Scientist: The target is a bacterial glutathione transferase, with this sequence: MAKPRLISFKICPFVQRSVILLKEKNIDFDIAYIDLSEPPEWFLTLSPTGKVPVLEVEGKVLFESAIINEYLDEVNPPSLHPDDPLEKAQNRAWMEFTSPLYMAFFKLMMSKTKEAGAEVILEANKQLDTLDKIKIQTPWFNGEKFSMVDISVAPLFVRLAFLKKHFGLDLLDGRTNLQAWSDKLLARETVINSVVEGFEDILMMRIKGAESFLVK

The starting minibinder is: SDYSGYPNAEKLEAARLFKAFFYSDFVFMLDGFSGGPLDFLEDQKEAAENMIDAVESLLAASDEHREELEKTLGNARDLAARLEAAIERKKS

Computed backbone of the complex, before any changes:
């Protein structure tokens, strides 16, 4: 495969999934981080939708993060999905289940009052309870083999650990299955190296600038 | 926040934070997550409209930082329009 280039912004959780996937497959790649408030001309020429993340490869452009990752997995065997079509479909369903939790993280950064923040936490707790019921048996979602579902949740666990570390907000408290899964993912080299330098400082600046209830 | 009582230096700082951080995060959220609850979207639209007012006040008061402020104004107007569209879709 010709050297792929990812294009997104520095704290995007969905391009972070693609970074983990490419590192897991030992694929050399470039990544360009842009400012969405003032997109460069070359990006607007390249991407007709103007949305991120985008994969540029072989002079072509692919958008939609889930589609990008399915393509990268398919063209770089062995697949990180189960072989069985029903198991693969079930895995894809759980990958999609995580999207509301990324929205919850965004809402927490932007909520100005304790009351608004508490409402977001209540909804996130419902989703985390559902996810905790999966009760994965061995280190990864599908057992011994690291898989696409593990990649899909890794950026979430990075962000949940950030909330605990900086604000004492432990959304995994009492969820021992999720905590064990998170601990293993956060120790994995491809996950550790999936964020930009200064990642936590960037998140803190956004939270403080939003006058989030987290800092009040 | 309504900035109508704020000194111009505080309005300018708020405008810079809006452009540097909040615009990108909101555009990404609206594009990737289909927005949020109606009241959250309405609160964010009001915030974008308050930013429009603050930047227009700064532009009326001085030519200082004009290019930077015009970019922020464009972003705030774009965000307000995106939020209005998202709100209308939820009411449909």
């Amino acid at each position: 495969m010709a050297k792929p280039r990812l294009i997104s912004f520095k704290i995007c959780p969905f391009v972070q999934r693609s970074v983990i996937l490419l590192k897991e497959k030992n694929i050399d790649f470039d990544i360009a981080y842009i400012d969405l408030s003032e997109p460069p001309e070359w990006f607007l020429t390249l991407s007709p939708t103007g949305k991120v993340p985008v994969l540029e490869v072989e002079g072509k452009v692919l958008f939609e993060s889930a589609i990008i990752n399915e393509y990268l997995d398919e063209v770089n065997p062995p697949s990180l999905h189960p072989d069985d079509p029903l198991e693969k479909a079930q895995n894809r369903a759980w990958m999609e289940f995580t999207s509301p939790l990324y929205m919850a993280f965004f809402k927490l950064m932007m909520s100005k009052t304790k009351e608004a923040g508490a409402e977001v936490i209540l909804e996130a707790n419902k989703q985390l309870d559902t996810l905790d019921k999966i009760k994965i048996q061995t280190p990864w979602f599908n057992g011994e083999k690291f898989s696409m579902v593990d990649i899909s949740v890794a950026p979430l666990f990075v962000r949940l650990a950030f909330l605990k570390k900086h604000f004492g907000l432990d959304l995994l408290d009492g969820r021992t299955n999720l905590q064990a899964w998170s601990d293993k993912l956060l120790a994995r080299e491809t996950v550790i190296n999936s964020v930009v330098e200064g990642f936590e400082d960037i998140l803190m600046m956004r939270i403080k600038g939003a006058e989030s209830f987290l800092v009040k | 926040s309504d900035y109508s009582g704020y000194p111009n230096a505080e309005k300018l700082e708020a405008a810079r934070l809006f452009k540097a951080f909040f615009y990108s995060d909101f555009v990404f959220m609206l594009d990737g997550f289909s927005g949020g609850p109606l009241d959250f979207l309405e609160d964010q639209k009001e915030a974008a409209e308050n930013m429009i007012d603050a930047v227009e006040s700064l532009l009326a008061a001085s030519d200082e930082h004009r290019e930077e402020l015009e970019k922020t104004l464009g972003n705030a107007r774009d965000l307000a329009a995106r939020l209005e569209a998202a709100i209308e879709r939820k009411k449909s």

Colleague: All structures and binding changes here are computational predictions, not measurements.

Scientist: Binder F33 sits in a loop, against target F14, Y102 and M103. What does F33Y do?

Colleague: It is predicted to be neutral, so the starting design remains our reference. Of those partners, the tyrosine keeps only M103, and binder K19 loses its salt bridge to target D35. The contacts don't explain why these losses carry no apparent cost.

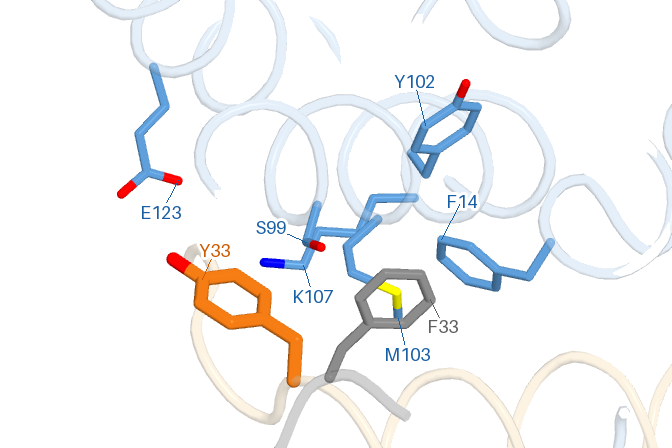
F33Y near target F14, Y102 and M103, with the old side chain in gray, the new one in orange and target residues in blue. The close-ups each come from a single predicted structure, whose polar contacts are dashed; only those that persist from model to model count as bonds in the text.

Scientist: In binder helix 3, N75 rests on target S37 and hydrogen-bonds to its backbone. How about N75Y?

Colleague: Affinity is expected to stay about the same, and the reference stands. Tyrosine keeps the hydrogen bond without the packing. Binder P37 and D39 now reach target V120 and E119, respectively, while binder K19 loses some polar contacts, so gains and losses may cancel.

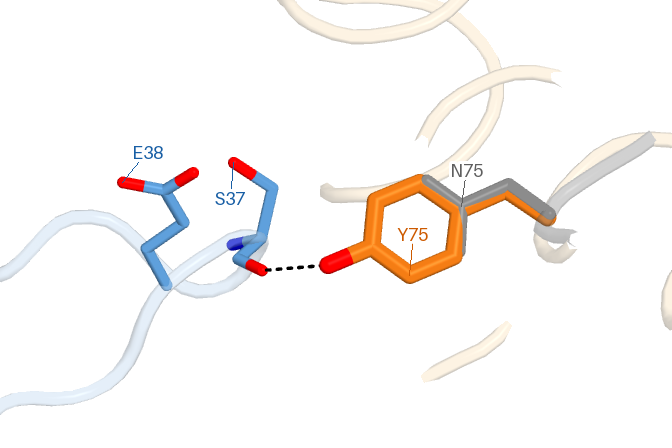
N75Y beside target S37 and E38, with the old binder overlaid on the new pose.

Scientist: And M29V, where a methionine in binder helix 1 lies against target M103 and F106?

Colleague: The calculation has no real preference, so methionine stays. Valine touches target F106 and K107, and the neighboring binder F28 picks up target M103 and F106, perhaps compensating for the shorter side chain.

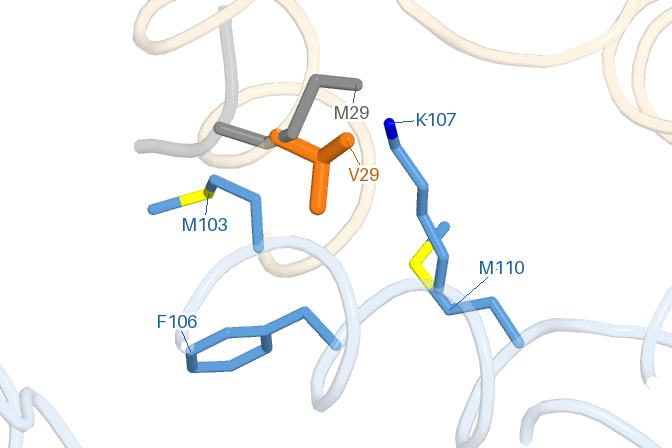
M29V among target M103, F106, K107 and M110.

Scientist: D25P/M29F changes that same methionine along with binder D25, which contacts target F106 and forms a salt bridge with target R206. What happens?

Colleague: The pair is predicted to be deleterious and is set aside. The variant cannot be placed reliably on the target, so its contacts are unknown. Proline removes the charge and could distort helix 1, while phenylalanine might crowd its neighbors, but their effects can't be separated.

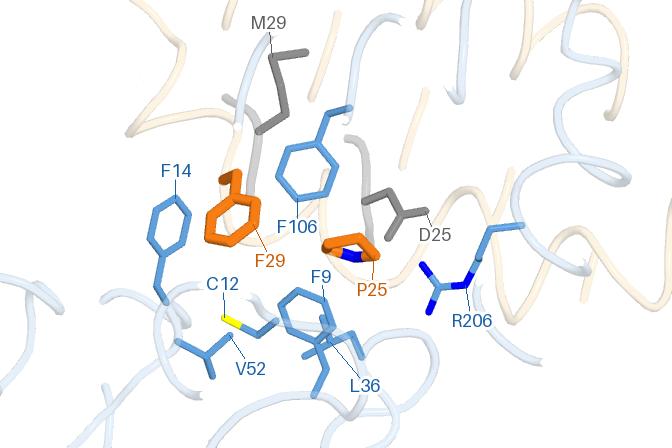
D25P/M29F, shown with target residues including F14, F106 and R206.

Scientist: Binder K19, in helix 1, forms salt bridges with target D35 and E38 and hydrogen bonds with target S37. Binder P37, in the loop, just grazes target K107. What about K19Y/P37W?

Colleague: That is expected to reduce affinity, so the reference holds. No trustworthy bound arrangement emerges. Losing a positive charge beside two acidic residues is a plausible cause, though replacing a rigid proline with bulky tryptophan could also matter.

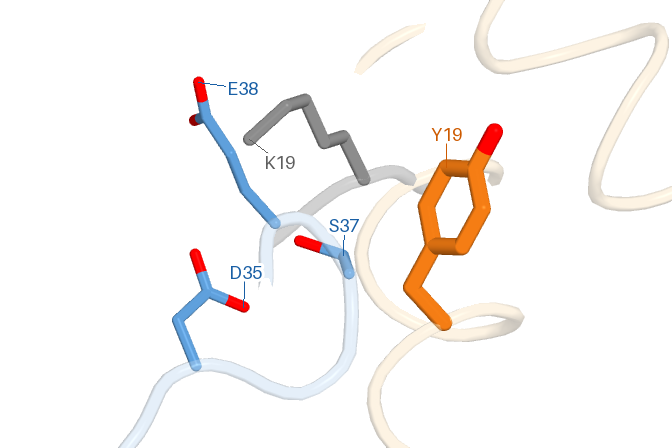
K19Y near target D35, S37 and E38, with the variant overlaid on the earlier design's pose.

Scientist: Binder G32, in helix 1, has no consistent partner, and G36, in the binder's loop, only brushes target K107. How does G32N/G36I fare?

Colleague: It is predicted to boost binding greatly and becomes the reference. Binder N32 settles against target F14, and I36 against target M103. Binder M29 shifts from target M103 to M110, and binder F28 adds target F106. The new side chains probably cover hydrophobic surface that glycine could not reach, although neither mutation can take the credit alone.

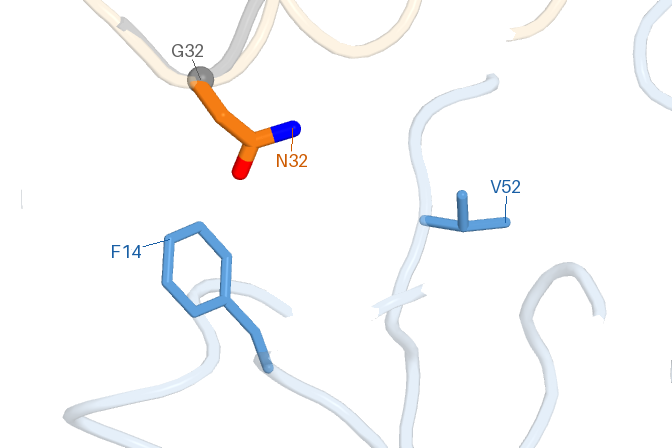
G32N beside target F14 and V52.

Scientist: Binder D43, in helix 2, makes no lasting contact with the target. Does D43E change anything?

Colleague: It is predicted to be neutral and isn't kept. Glutamate carries the same charge on a longer arm, and it finds no steady partner either.

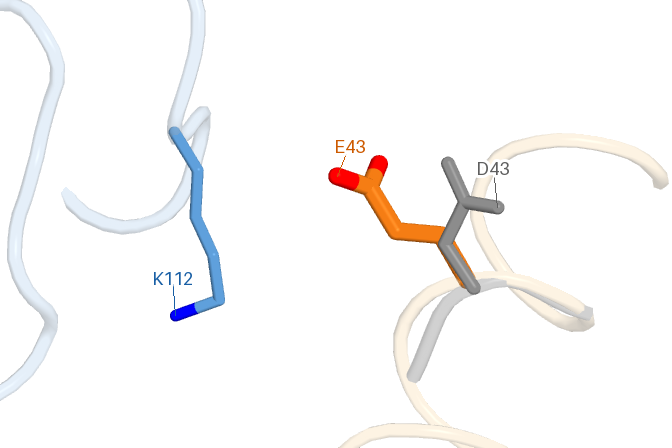
D43E, shown with target K112.

Scientist: In helix 1, binder F28 nestles among target F9, C12, P13, F14 and F106. What does the calculation make of F28M?

Colleague: It disfavors the mutation, so phenylalanine stays. Methionine still reaches the target's phenylalanines but loses C12 and P13, and binder S24 loses its hydrogen bond to the backbone of target S37. A broad, rigid ring seems to fill this hydrophobic pocket better than a flexible chain.

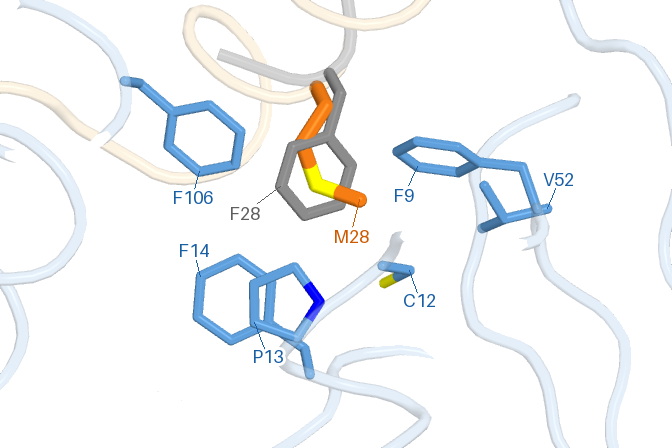
F28M among target F9, C12, P13, F14 and F106.

Scientist: Besides making that hydrogen bond in the reference, binder S24 leans on target L36. What about S24Y, also in helix 1?

Colleague: Binding is predicted to diminish sharply, and the variant is dropped. Tyrosine touches target F9, L36, S37 and R206, and hydrogen-bonds to R206 instead of S37. Meanwhile binder Y23 loses target L36, and binder I36 loses target M103. The large ring may win its own contacts by disturbing the fit elsewhere.

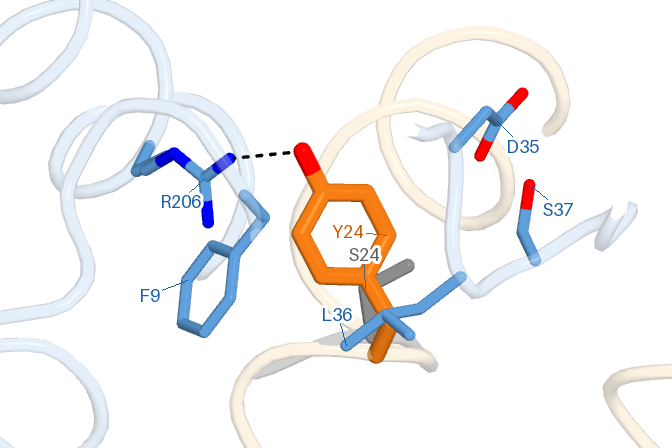
S24Y with target F9, L36, S37 and R206.

Scientist: Next door, binder Y23 lies on target L36 and S37, while binder N32 meets target F14. How does Y23M/N32F compare?

Colleague: It is strongly disfavored by the calculation, so neither mutation is kept. Binder M23 retains only target S37, and F32 still meets target F14. Binder K19 also loses its hydrogen bonds to target S37 and its salt bridge to target E38. Loosening that polar patch may be the cost, but either mutation could be responsible.

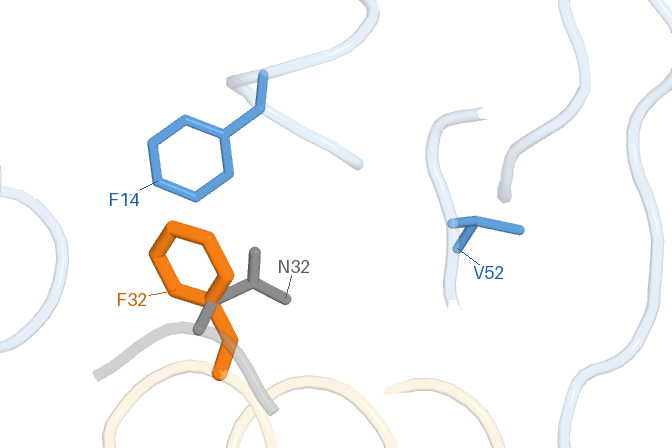
N32F beside target F14 and V52.

Scientist: N32V/K71T replaces the same asparagine, plus a lysine in binder helix 3 that forms a salt bridge with target E38. What is the result?

Colleague: This pair is expected to reduce affinity, leaving the reference unchanged. Valine keeps contact with target F14. Threonine still touches target E38 but cannot pair with its charge, which is a likely contributor. Binder F28 also slips off target P13, and a role for the valine can't be excluded.

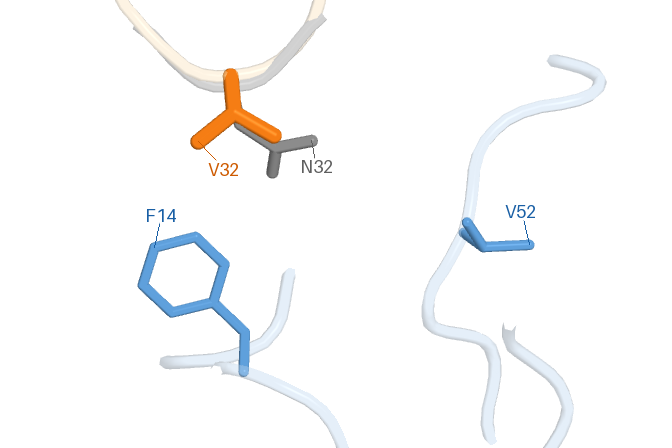
N32V next to target F14 and V52.

Scientist: Take binder F28, in its pocket around target P13 and F14, and binder F33, on target F14, Y102 and M103. What does F28Y/F33V do?

Colleague: It is predicted to be highly deleterious, so both phenylalanines stay. Binder Y28 gains a hydrogen bond to the backbone of target F14 but loses target F106, while binder V33 trades target Y102 for S99. Burying a hydroxyl may cost more than the bond repays, and valine may cover too little surface. This variant can't distinguish those explanations.

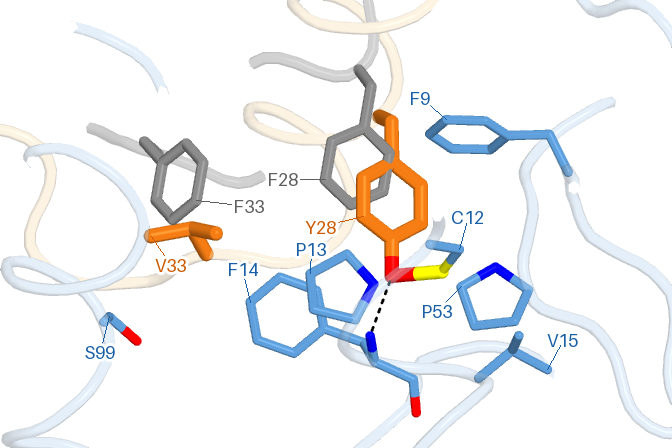
F28Y/F33V with target F9, C12, P13, F14 and S99.

Scientist: In the reference, F22 in binder helix 1 rests against target M110. How about F22V?

Colleague: That is expected to enhance affinity, and it is carried forward as the reference. Valine sits against target G209 and A210 instead. Those residues are very small, so a compact side chain may let the helix lie more comfortably against them.

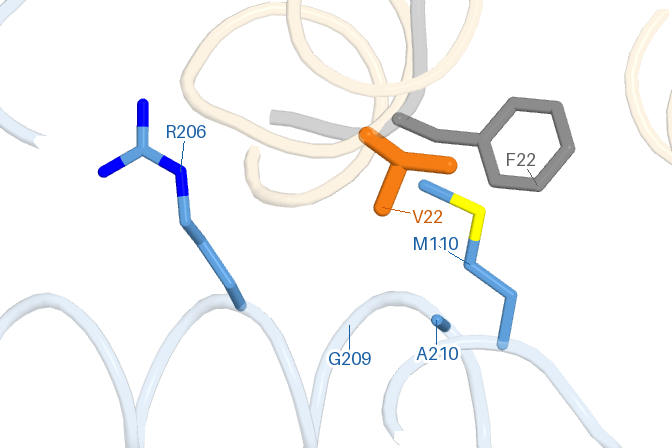
F22V near target M110, G209 and A210.

Scientist: Binder D43 still lacks a steady partner. What does D43E do in this background?

Colleague: Predicted binding is essentially unchanged, so aspartate remains. Glutamate now skims target K112 and A116, apparently too lightly to matter.

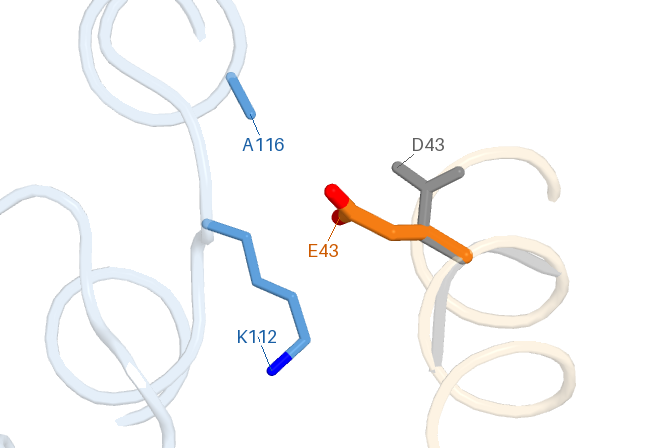
D43E with target K112 and A116.

Scientist: Binder F26, in helix 1, contacts target M110. And F26M?

Colleague: The mutation is predicted to be beneficial, making this variant the reference. Methionine keeps that contact, and binder Q44 now reaches target M110 too, although binder L17 loses target K208. A slimmer, flexible side chain may leave room for helix 2 to close around the target's methionine.

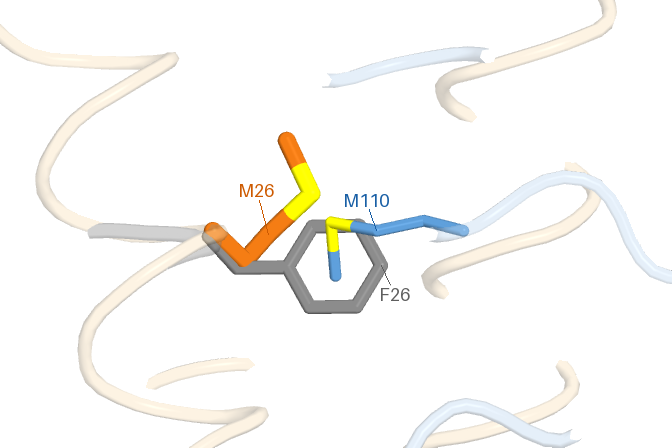
F26M beside target M110.

Scientist: In helix 2, binder F40 lies across target K107 and M110. What happens with F40L?

Colleague: It is expected to reduce affinity substantially and is not adopted. Leucine holds on to target K107 but not M110, and binder D25 and Q44 lose target M110 as well. The ring's reach probably supports the whole cluster there.

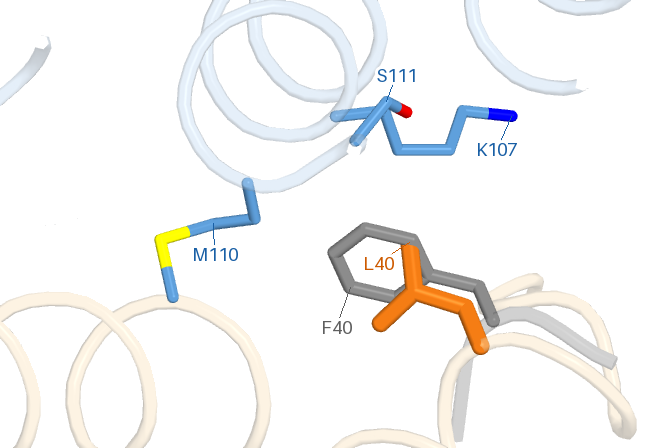
F40L with target K107, M110 and S111.

Scientist: Which design comes out best overall?

Colleague: The one carrying F22V/F26M/G32N/G36I. It is predicted to bind far better than the starting design, and its interface is modelled with confidence. Its sequence is: SDYSGYPNAEKLEAARLFKAFVYSDMVFMLDNFSGIPLDFLEDQKEAAENMIDAVESLLAASDEHREELEKTLGNARDLAARLEAAIERKKS

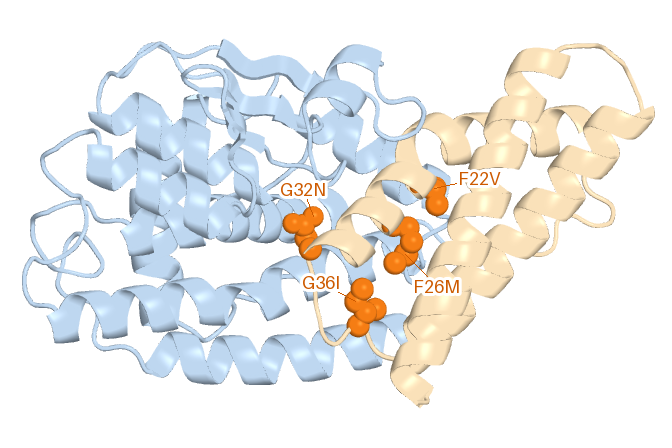
The whole final complex, with the target in pale blue, the binder in pale orange and side chains that differ from the start as orange spheres.

Scientist: So what does this target want from a binder?

Colleague: The predictions favor a hydrophobic center built from helix 1, the following loop and helix 2. They prefer phenylalanine at binder position 28, in the pocket of target F9, C12, P13, F14 and F106, and at position 40, across target K107 and M110. Binder position 33 accepts phenylalanine or tyrosine, and 29 methionine or valine, at least in the starting design. Binder N32 and I36, on target F14 and M103, are favored together over glycines. Bigger is not always better: compact valine at binder position 22 and flexible methionine at 26 are each favored over phenylalanine.

Around that center, the favored design matches charges, with binder K19 facing target D35 and E38, binder K71 facing target E38, and binder D25 facing target R206. Variants removing those charges are disfavored, though each also carries a second mutation. The same caveat applies to replacing binder Y23 or N32, and to a tyrosine at 28 or a valine at 33. The clearest things to avoid in the binder, according to the predictions, are a bulky tyrosine in place of S24 and trading the rings of F28 and F40 for methionine and leucine, respectively.